# Tuning a nanobody against a PA14 domain-containing protein

The target is a PA14 domain-containing protein from Albimonas, possibly just one domain of it, and the binder is a 122-residue nanobody.

Target sequence: MRRQVAAALLALGAVWASGAWTEAAAEVLTRADPQPEGLKPGLEVRYVYPPDVRFLNQIDGLKGNAQLGEPLVGFDYPDTAPGQKALTSQAAEKVAAYIKGYIHFEKAGKWKVRLQSNDGVRLHIGGVNVYEHDGRHGCMTMGWKDEYEVPEPGWYELEATWFQRLSTSCLLMEWAGPGEDFDWTPNEAFGH

Starting nanobody: QVQLQESGGGLVQPGGSLTLSCAASGYDFDLYTTGWFRQAPGKENEGVAAISSSGKRTTYADSVKGRFTISRDNAKDTVYLRMNSLKPEDTAIYYCASWRGNRFTPGTYAYWGQGTQVTVSS

A model of the two together, with the target as the first chain:
């Protein structure tokens, strides 16, 4: 269970009647200000090709060396075949990516997000770390981390750091709007 | 073991209707896009319709828009293709497939069924 309801126990019936249970307020995503205009489809990506990445902290210091790649269409890269290049990079293995751009939420309210990744990934939206699955692993999800408040519809800044070491790779995103089931985050939701 | 099993094919006259079903097992169906594809003799496999993992989004080939309806029931791990106003050019083997992601084109690791024949002729 990803959310907890805090309970006040005591003084039996009287305390219970006056002690409203308060869930922790959902962390609020910061809407981009000013709102971007003239965005191109997809996400900007920059790559480095370090020889032995196993954890995200090993590439956090390499961002300044990263070179611009072809934009991503979104988070819509299922498992590669053997020899297939990772994302839009020039290599099938030993790839690290720094992804940036914007994500559009069409309505306000509490949203959930999750990624499927191979290997590790970290995602920030609107200044908040909304998903992280570090280390080496196959194409899988950790589920969602929490609910996040989108105060207004519009574009929110998005940053992600991702790496892949050997064999195959993937990077996919799902979201769930207020009261909705998870579904794929549409590629049209992204801009840069 | 992953399985996709199509059913509901058959012979029908022009203007008739059929409903195809695709029963899925052995994987988390709710995490997959699922679609219908068809291959007529001597032609390439073409996309017919696809539906997102929750069913929120659908797409159709231009040639079937307004005549075919895709739907899914995640409680039954089944996807359906209701085909109305069938034409001889709809004659094909129909396959269902499941894959991850937004695209309405299967990737390398898509799961495929074995197909069901639909024949539209007088």
């Amino acid at each position: 269970m990803r959310r907890q309801v805090a309970a006040a126990l005591l003084a039996l019936g009287a305390v219970w009647a006056s002690g409203a249970w308060t869930e922790a307020a959902a962390e609020v995503l910061t809407r981009a200000d000013p709102q971007p205009e003239g965005l191109k489809p997809g996400l900007e990506v920059r790559y480095v090709y370090p020889p032995d990445v196993r954890f995200l902290n090993q590439i956090d210091g390499l961002k300044g060396n990263a070179q611009l790649g072809e934009p991503l269409v979104g988070f819509d890269y299922p498992d590669t075949a053997p020899g297939q290049k990772a994302l839009t990079s020039q290599a099938a293995e030993k790839v690290a990516a720094y992804i940036k751009g914007y994500i559009h939420f069409e309505k306000a309210g509490k949203w959930k997000v999750r990624l499927q990744s191979n290997d590790g990934v970290r995602l920030h939206i609107g200044g908040v770390n909304v998903y992280e699955h570090d280390g080496r692993h196959g194409c899988m999800t950790m589920g969602w981390k929490d609910e996040y408040e989108v105060p207004e519809p519009g574009w929110y800044e998005l940053e992600a750091t991702w790496f892949q070491r050997l064999s195959t790779s993937c990077l996919l995103m799902e979201w769930a709007g207020p009261g909705e089931d998870f579904d794929w985050t549409p590629n049209e939701a992204f801009g840069h | 073991q992953v399985q996709l099993q199509e059913s509901g094919g058959g012979l029908v006259q022009p203007g008739g209707s059929l409903t195809l079903s695709c029963a899925a097992s052995g994987y988390d169906f709710d995490l997959y896009t699922t679609g219908w594809f068809r291959q007529a003799p001597g032609k390439e496999n073409e996309g017919v319709a696809a539906i997102s993992s929750s069913g929120k989004r659908t797409t159709y080939a231009d040639s079937v828009k307004g005549r075919f309806t895709i739907s899914r029931d995640n409680a039954k791990d089944t996807v359906y293709l209701r085909m109305n106003s069938l034409k001889p050019e709809d004659t094909a083997i129909y396959y269902c497939a499941s894959w991850r992601g937004n695209r309405f084109t299967p990737g390398t690791y898509a799961y495929w069924g074995q197909g069901t024949q639909v024949t539209v002729s007088s």

Residues are numbered sequentially along each chain, not by an antibody scheme. Every structure and every shift in binding described here is a computational prediction, unchecked by experiment.

The nanobody starts with all three CDRs on the target. In CDR1, Thr33 hydrogen-bonds to the target's Trp184. In CDR2, Ser52, Ser53 and Ser54 hydrogen-bond to target Asp183, while Lys56 forms a salt bridge with target Glu180. In CDR3, Arg100 reaches the target's strand residues Gln116 and Leu172, Gly101 and Asn102 lie against target Trp184, and Arg103 pairs with target Asp76.

Each candidate mutates the best nanobody so far, called the reference, and is compared with it.

## 1. p.Thr33Ser

This CDR1 mutation is computed to be favorable. Serine drops threonine's methyl group but keeps the hydroxyl and the hydrogen bond to target Trp184. CDR3 also adjusts: Arg100 gains a hydrogen bond to the backbone of target Cys139, while Asn102 stops packing on target Pro186 and Arg103's backbone lets go of target Asp76. The smaller side chain may let the loops settle more comfortably. This candidate becomes the reference.

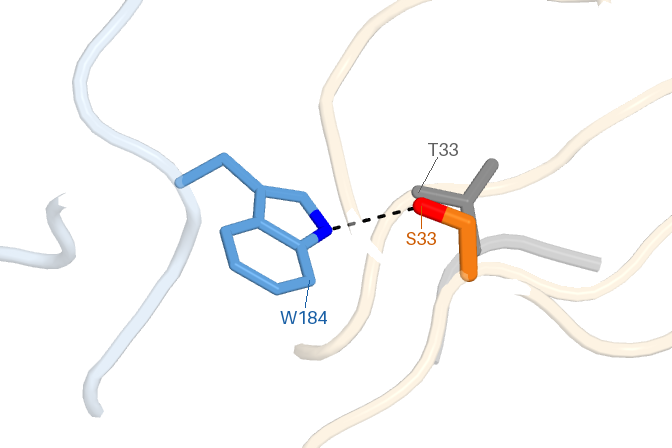
p.Thr33Ser beside target Trp184, with the old side chain in gray, the new one in orange and target residues in blue. Dashes in these pictures mark polar contacts in a single prediction; a bond that most other predictions lack is treated as absent in the text.

## 2. p.Leu31Phe

The change is computed to be about neutral. Leu31 in CDR1 only grazes the target's Arg114, Gln116, Glu174 and Trp184, whereas phenylalanine rests against target Arg114 and Thr141. Aromatic rings often sit well on arginine, but this contact brings no clear gain, and the reference stays.

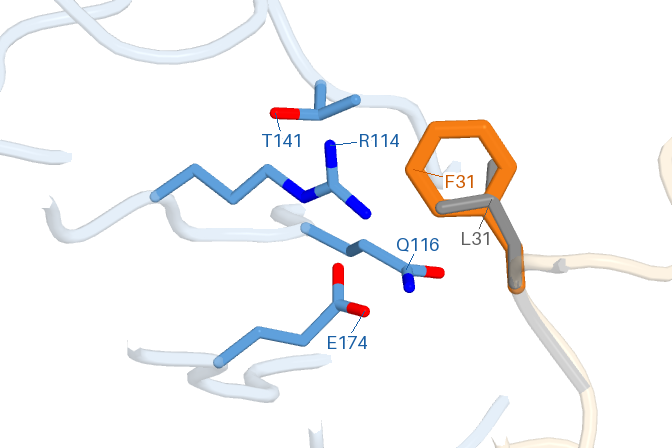
p.Leu31Phe with target Arg114, Gln116, Thr141 and Glu174.

## 3. p.Ser33Gly and p.Gly101Pro

Together, these are computed to be strongly unfavorable, and the nanobody can no longer be placed reliably. In the reference, Ser33 and the backbone of Gly101 both hydrogen-bond to target Trp184. Glycine at 33 has no hydroxyl, and proline at 101 stiffens CDR3 and removes a backbone NH. Either could be responsible.

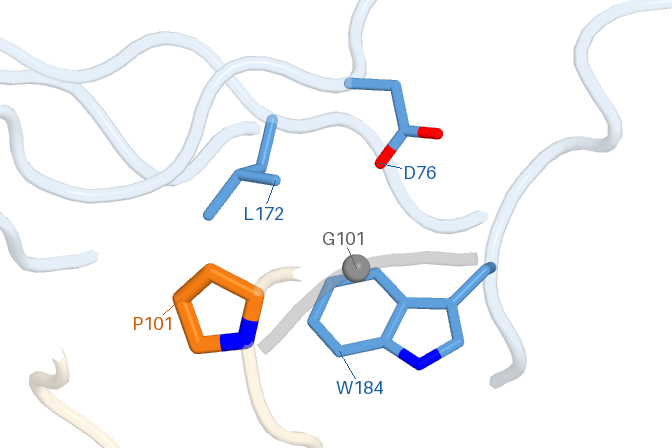
p.Gly101Pro, with the variant laid onto the earlier design's pose, near target Asp76, Leu172 and Trp184.

## 4. p.Tyr32Gly and p.Arg103Pro

This pair is computed to be highly unfavorable. Position 32 in CDR1 only brushes target Trp184, before and after. In CDR3, proline gives up Arg103's salt bridge and hydrogen bond with target Asp76 and makes no lasting contact of its own.

Nearby, Asn102 picks up contacts with that aspartate, Ser33 loses its bond to target Trp184, and Ser53 trades a hydrogen bond to target Asp183 for one to Trp184, on which it no longer packs. The lost charge pair is a plausible cause, but removing the tyrosine could also unsettle CDR1.

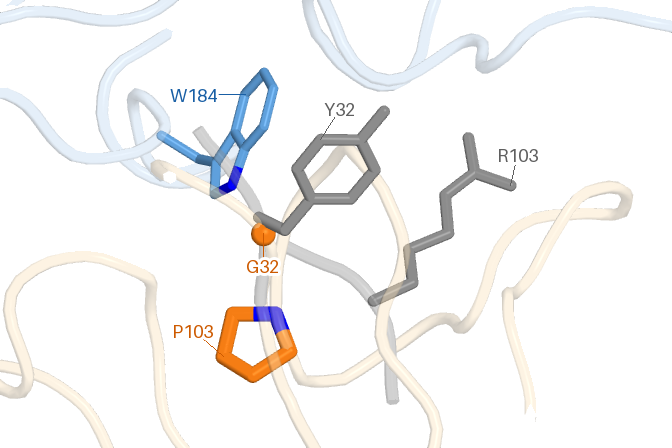
p.Arg103Pro and p.Tyr32Gly, with the old binder laid onto the new pose, near target Trp184.

## 5. p.Ser53Glu

Glutamate here is computed to be very unfavorable, leaving the binding position uncertain. Ser53 in CDR2 hydrogen-bonds to target Asp183 through both backbone and side chain, and nestles against target Trp184. A longer, negatively charged residue probably crowds this spot and repels the aspartate.

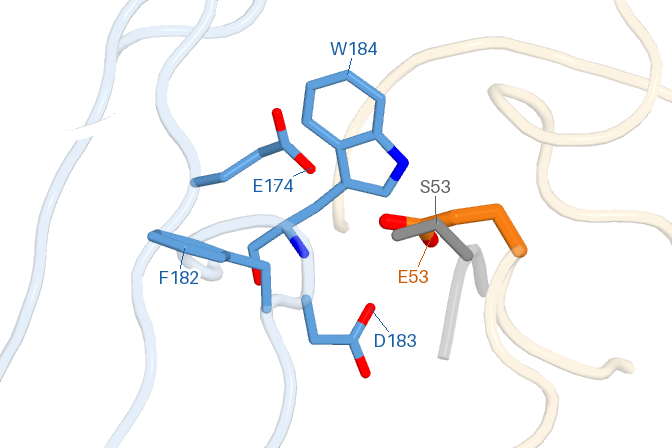
p.Ser53Glu with target Glu174, Phe182, Asp183 and Trp184.

## 6. p.Arg100Ser

Shortening this CDR3 residue is computed to be strongly unfavorable, and no dependable complex emerges. Arg100 lays its long side chain against the target's Leu172 and Trp184 and hydrogen-bonds to target Gln116 and the Cys139 backbone. Serine likely lacks the reach for either job.

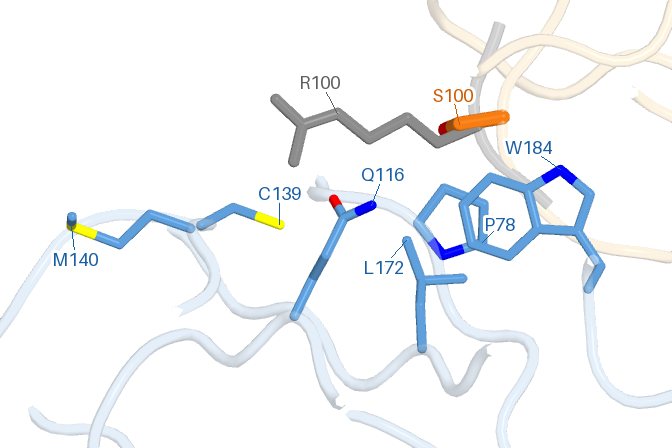
p.Arg100Ser with target Pro78, Gln116, Cys139, Met140, Leu172 and Trp184.

## 7. p.Ser53Gly and p.Arg103Leu

The combination is computed to be unfavorable by a wide margin, with no trustworthy docking arrangement. Glycine removes the hydroxyl that Ser53 offers target Asp183, and leucine cannot reproduce Arg103's salt bridge with target Asp76. Both remove a partner for an acidic residue, and their effects cannot be separated.

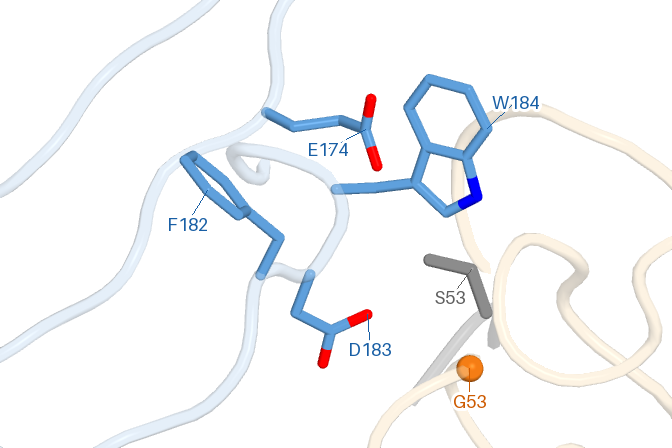
p.Ser53Gly with target Glu174, Phe182, Asp183 and Trp184.

## 8. p.Ser33Ile and p.Ser53Glu

These mutations are computed to be highly unfavorable, and the model cannot settle on a placement. Isoleucine puts hydrocarbon where Ser33 bonds to target Trp184, while glutamate again replaces the serine facing target Asp183. Since p.Ser53Glu is so damaging alone, this says little about isoleucine.

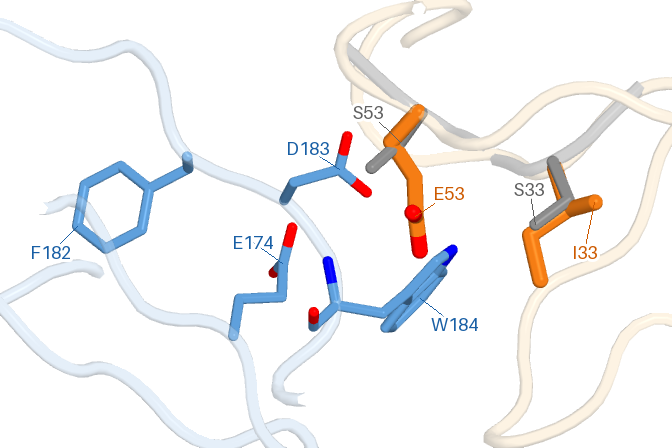
p.Ser53Glu and p.Ser33Ile, with the variant laid onto the earlier design's pose, near target Glu174, Phe182, Asp183 and Trp184.

## 9. p.Ser52Asn and p.Arg57Lys

This CDR2 pair is computed to be very unfavorable, and the bound geometry becomes unclear. Ser52 hydrogen-bonds to target Asp183, while Arg57 only skims target Asp183 and Pro186. Both swaps look conservative, but asparagine may be too large for the serine's place, and lysine has fewer ways to hydrogen-bond than arginine. Neither is tested alone.

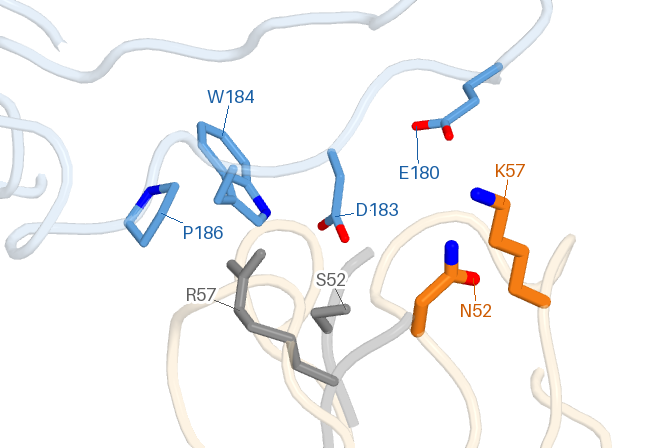
p.Ser52Asn and p.Arg57Lys with target Glu180, Asp183, Trp184 and Pro186.

## 10. p.Ser54Arg

Arginine at this CDR2 position is computed to be strongly unfavorable, yielding no convincing complex. Ser54 sits against target Asp183 and hydrogen-bonds to it through backbone and side chain. A positive charge might seem suited to an aspartate, but the bulk probably disturbs the close fit of the loop.

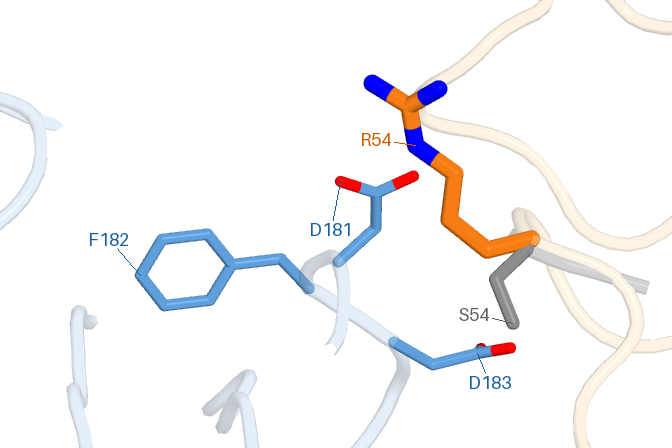
p.Ser54Arg with target Asp181, Phe182 and Asp183.

## 11. p.Gly101Asn

The substitution is computed to be highly unfavorable, with the nanobody's position left in doubt. Gly101 brings the CDR3 backbone close enough to hydrogen-bond to target Trp184. There may be no room for a side chain, or the loop may need a bend that glycine adopts most easily. Either reading also fits the proline in candidate 3.

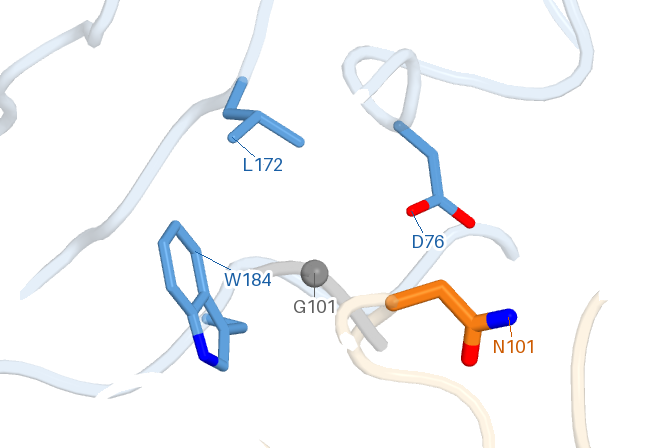
p.Gly101Asn with target Asp76, Leu172 and Trp184.

## 12. p.Ser33Asp and p.Lys56Ala

The two are computed to be very unfavorable, and no reliable binding mode remains. Aspartate replaces the neutral hydroxyl that meets target Trp184, and alanine removes Lys56's salt bridge with target Glu180. Both make the nanobody more negative against an acidic surface, which may explain the result.

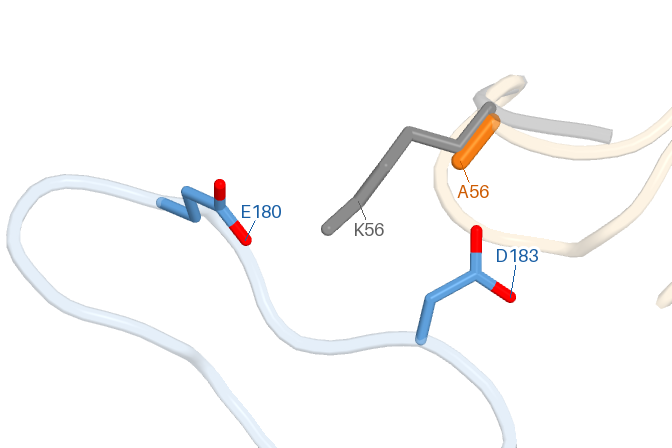
p.Lys56Ala, with the variant laid onto the earlier design's pose, near target Glu180 and Asp183.

## 13. p.Ser54Ala

Alanine here is computed to be favorable. The side-chain hydrogen bond to target Asp183 disappears, but the backbone bond and the packing remain, and neighboring Gly55 adds its own backbone bond to that aspartate. Set beside the arginine result, this suggests that small size matters more than a hydroxyl at 54. The new reference carries Ser33 and Ala54.

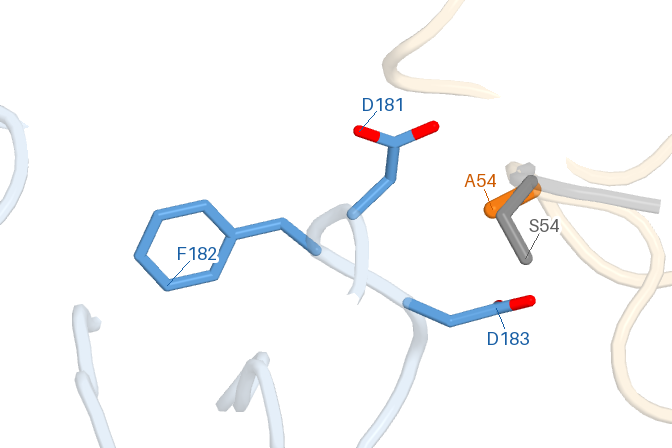
p.Ser54Ala with target Asp181, Phe182 and Asp183.

## 14. p.Thr108Pro

This CDR3 mutation is computed to be unfavorable. Threonine and proline both rest on target Ala81, so the contacts do not explain the drop. Proline may restrict the loop's shape, and Thr108 is retained.

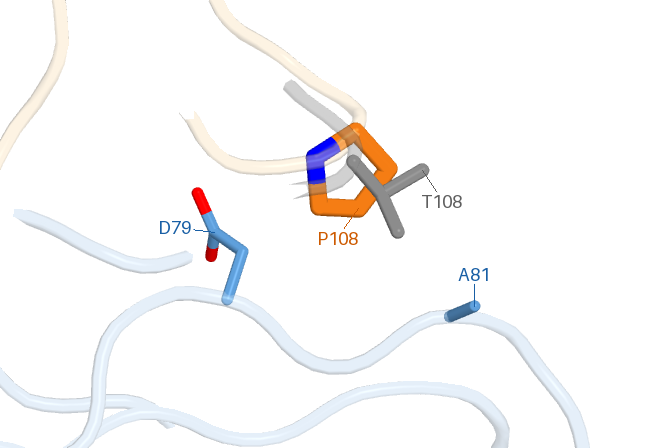
p.Thr108Pro with target Asp79 and Ala81.

## 15. p.Ser33Leu and p.Arg100Gln

A strongly unfavorable effect is computed for this pair, and the complex is poorly defined. Leucine cannot make Ser33's hydrogen bond to target Trp184. Glutamine is shorter than arginine and uncharged, so it may not preserve Arg100's contacts with the target's Gln116, Leu172 and Trp184. This agrees with candidate 6, though leucine could share the blame.

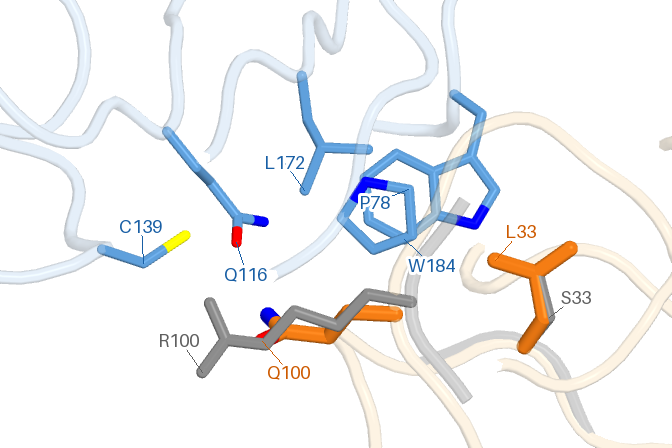
p.Arg100Gln and p.Ser33Leu, with the variant laid onto the earlier design's pose, near target Pro78, Gln116, Cys139, Leu172 and Trp184.

## 16. p.Leu31Phe and p.Thr105Val

The pair is computed to be favorable. Phe31 packs against target Arg114, where leucine makes only glancing contact. Position 105 in CDR3 has no consistent contact with the target as either threonine or valine.

Elsewhere in CDR3, Arg100 gains a salt bridge with target Asp79, and Arg103 gains packing on target Val73 and a backbone bond to target Asp76. Gly101 loses its backbone bond to target Trp184, Asn102 stops packing on that tryptophan, and Tyr109 comes off target Asp79.

Valine may reshape the loop indirectly. However, it is never tested alone, and p.Leu31Phe was neutral on an earlier reference, so neither can take sole credit. Both are kept.

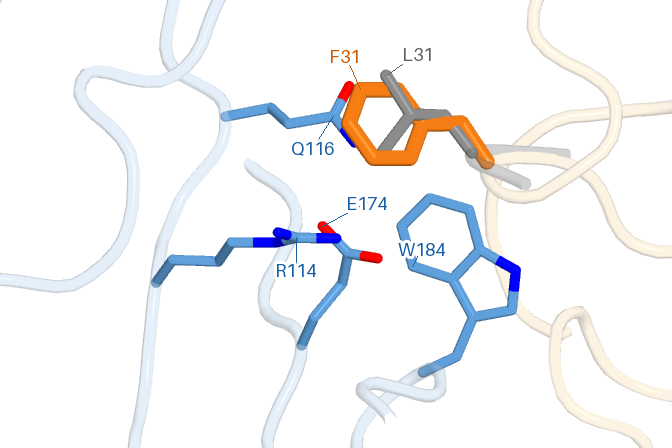
p.Leu31Phe with target Arg114, Gln116, Glu174 and Trp184.

## The resulting nanobody

The best design overall is candidate 16, carrying p.Leu31Phe, p.Thr33Ser, p.Ser54Ala and p.Thr105Val. It is computed to be far more favorable than the start, with a confidently modelled interface.

Final sequence: QVQLQESGGGLVQPGGSLTLSCAASGYDFDFYSTGWFRQAPGKENEGVAAISSAGKRTTYADSVKGRFTISRDNAKDTVYLRMNSLKPEDTAIYYCASWRGNRFVPGTYAYWGQGTQVTVSS

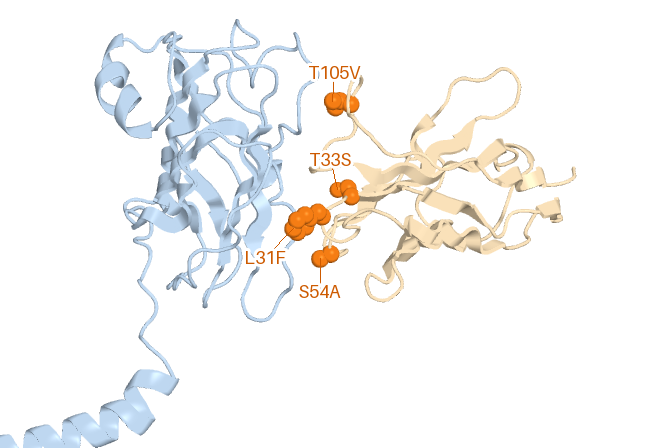
The whole final complex, with the target in pale blue, the binder in pale orange and side chains that differ from the start as orange spheres.

## What this target wants

The predictions favor small binder residues around the target's Asp183 and Trp184. Serine at 33 does better than threonine, serines at 52 and 53 supply hydrogen bonds, and Ala54 and Gly55 present their backbone to the aspartate. Glycine is also preferred at 101.

Around that center, they favor long, positive binder side chains: Arg100 against the target's Asp79, Gln116 and Trp184, Arg103 at target Asp76, and Lys56 at target Glu180. Of these, only Arg100 is tested by a single mutation. Phe31 on target Arg114 and Val105 are supported as a pair.

The predictions argue against glutamate at 53, bulk at 54 or 101, a short side chain at 100 and proline at 108. Even a complementary charge appears to need room to fit.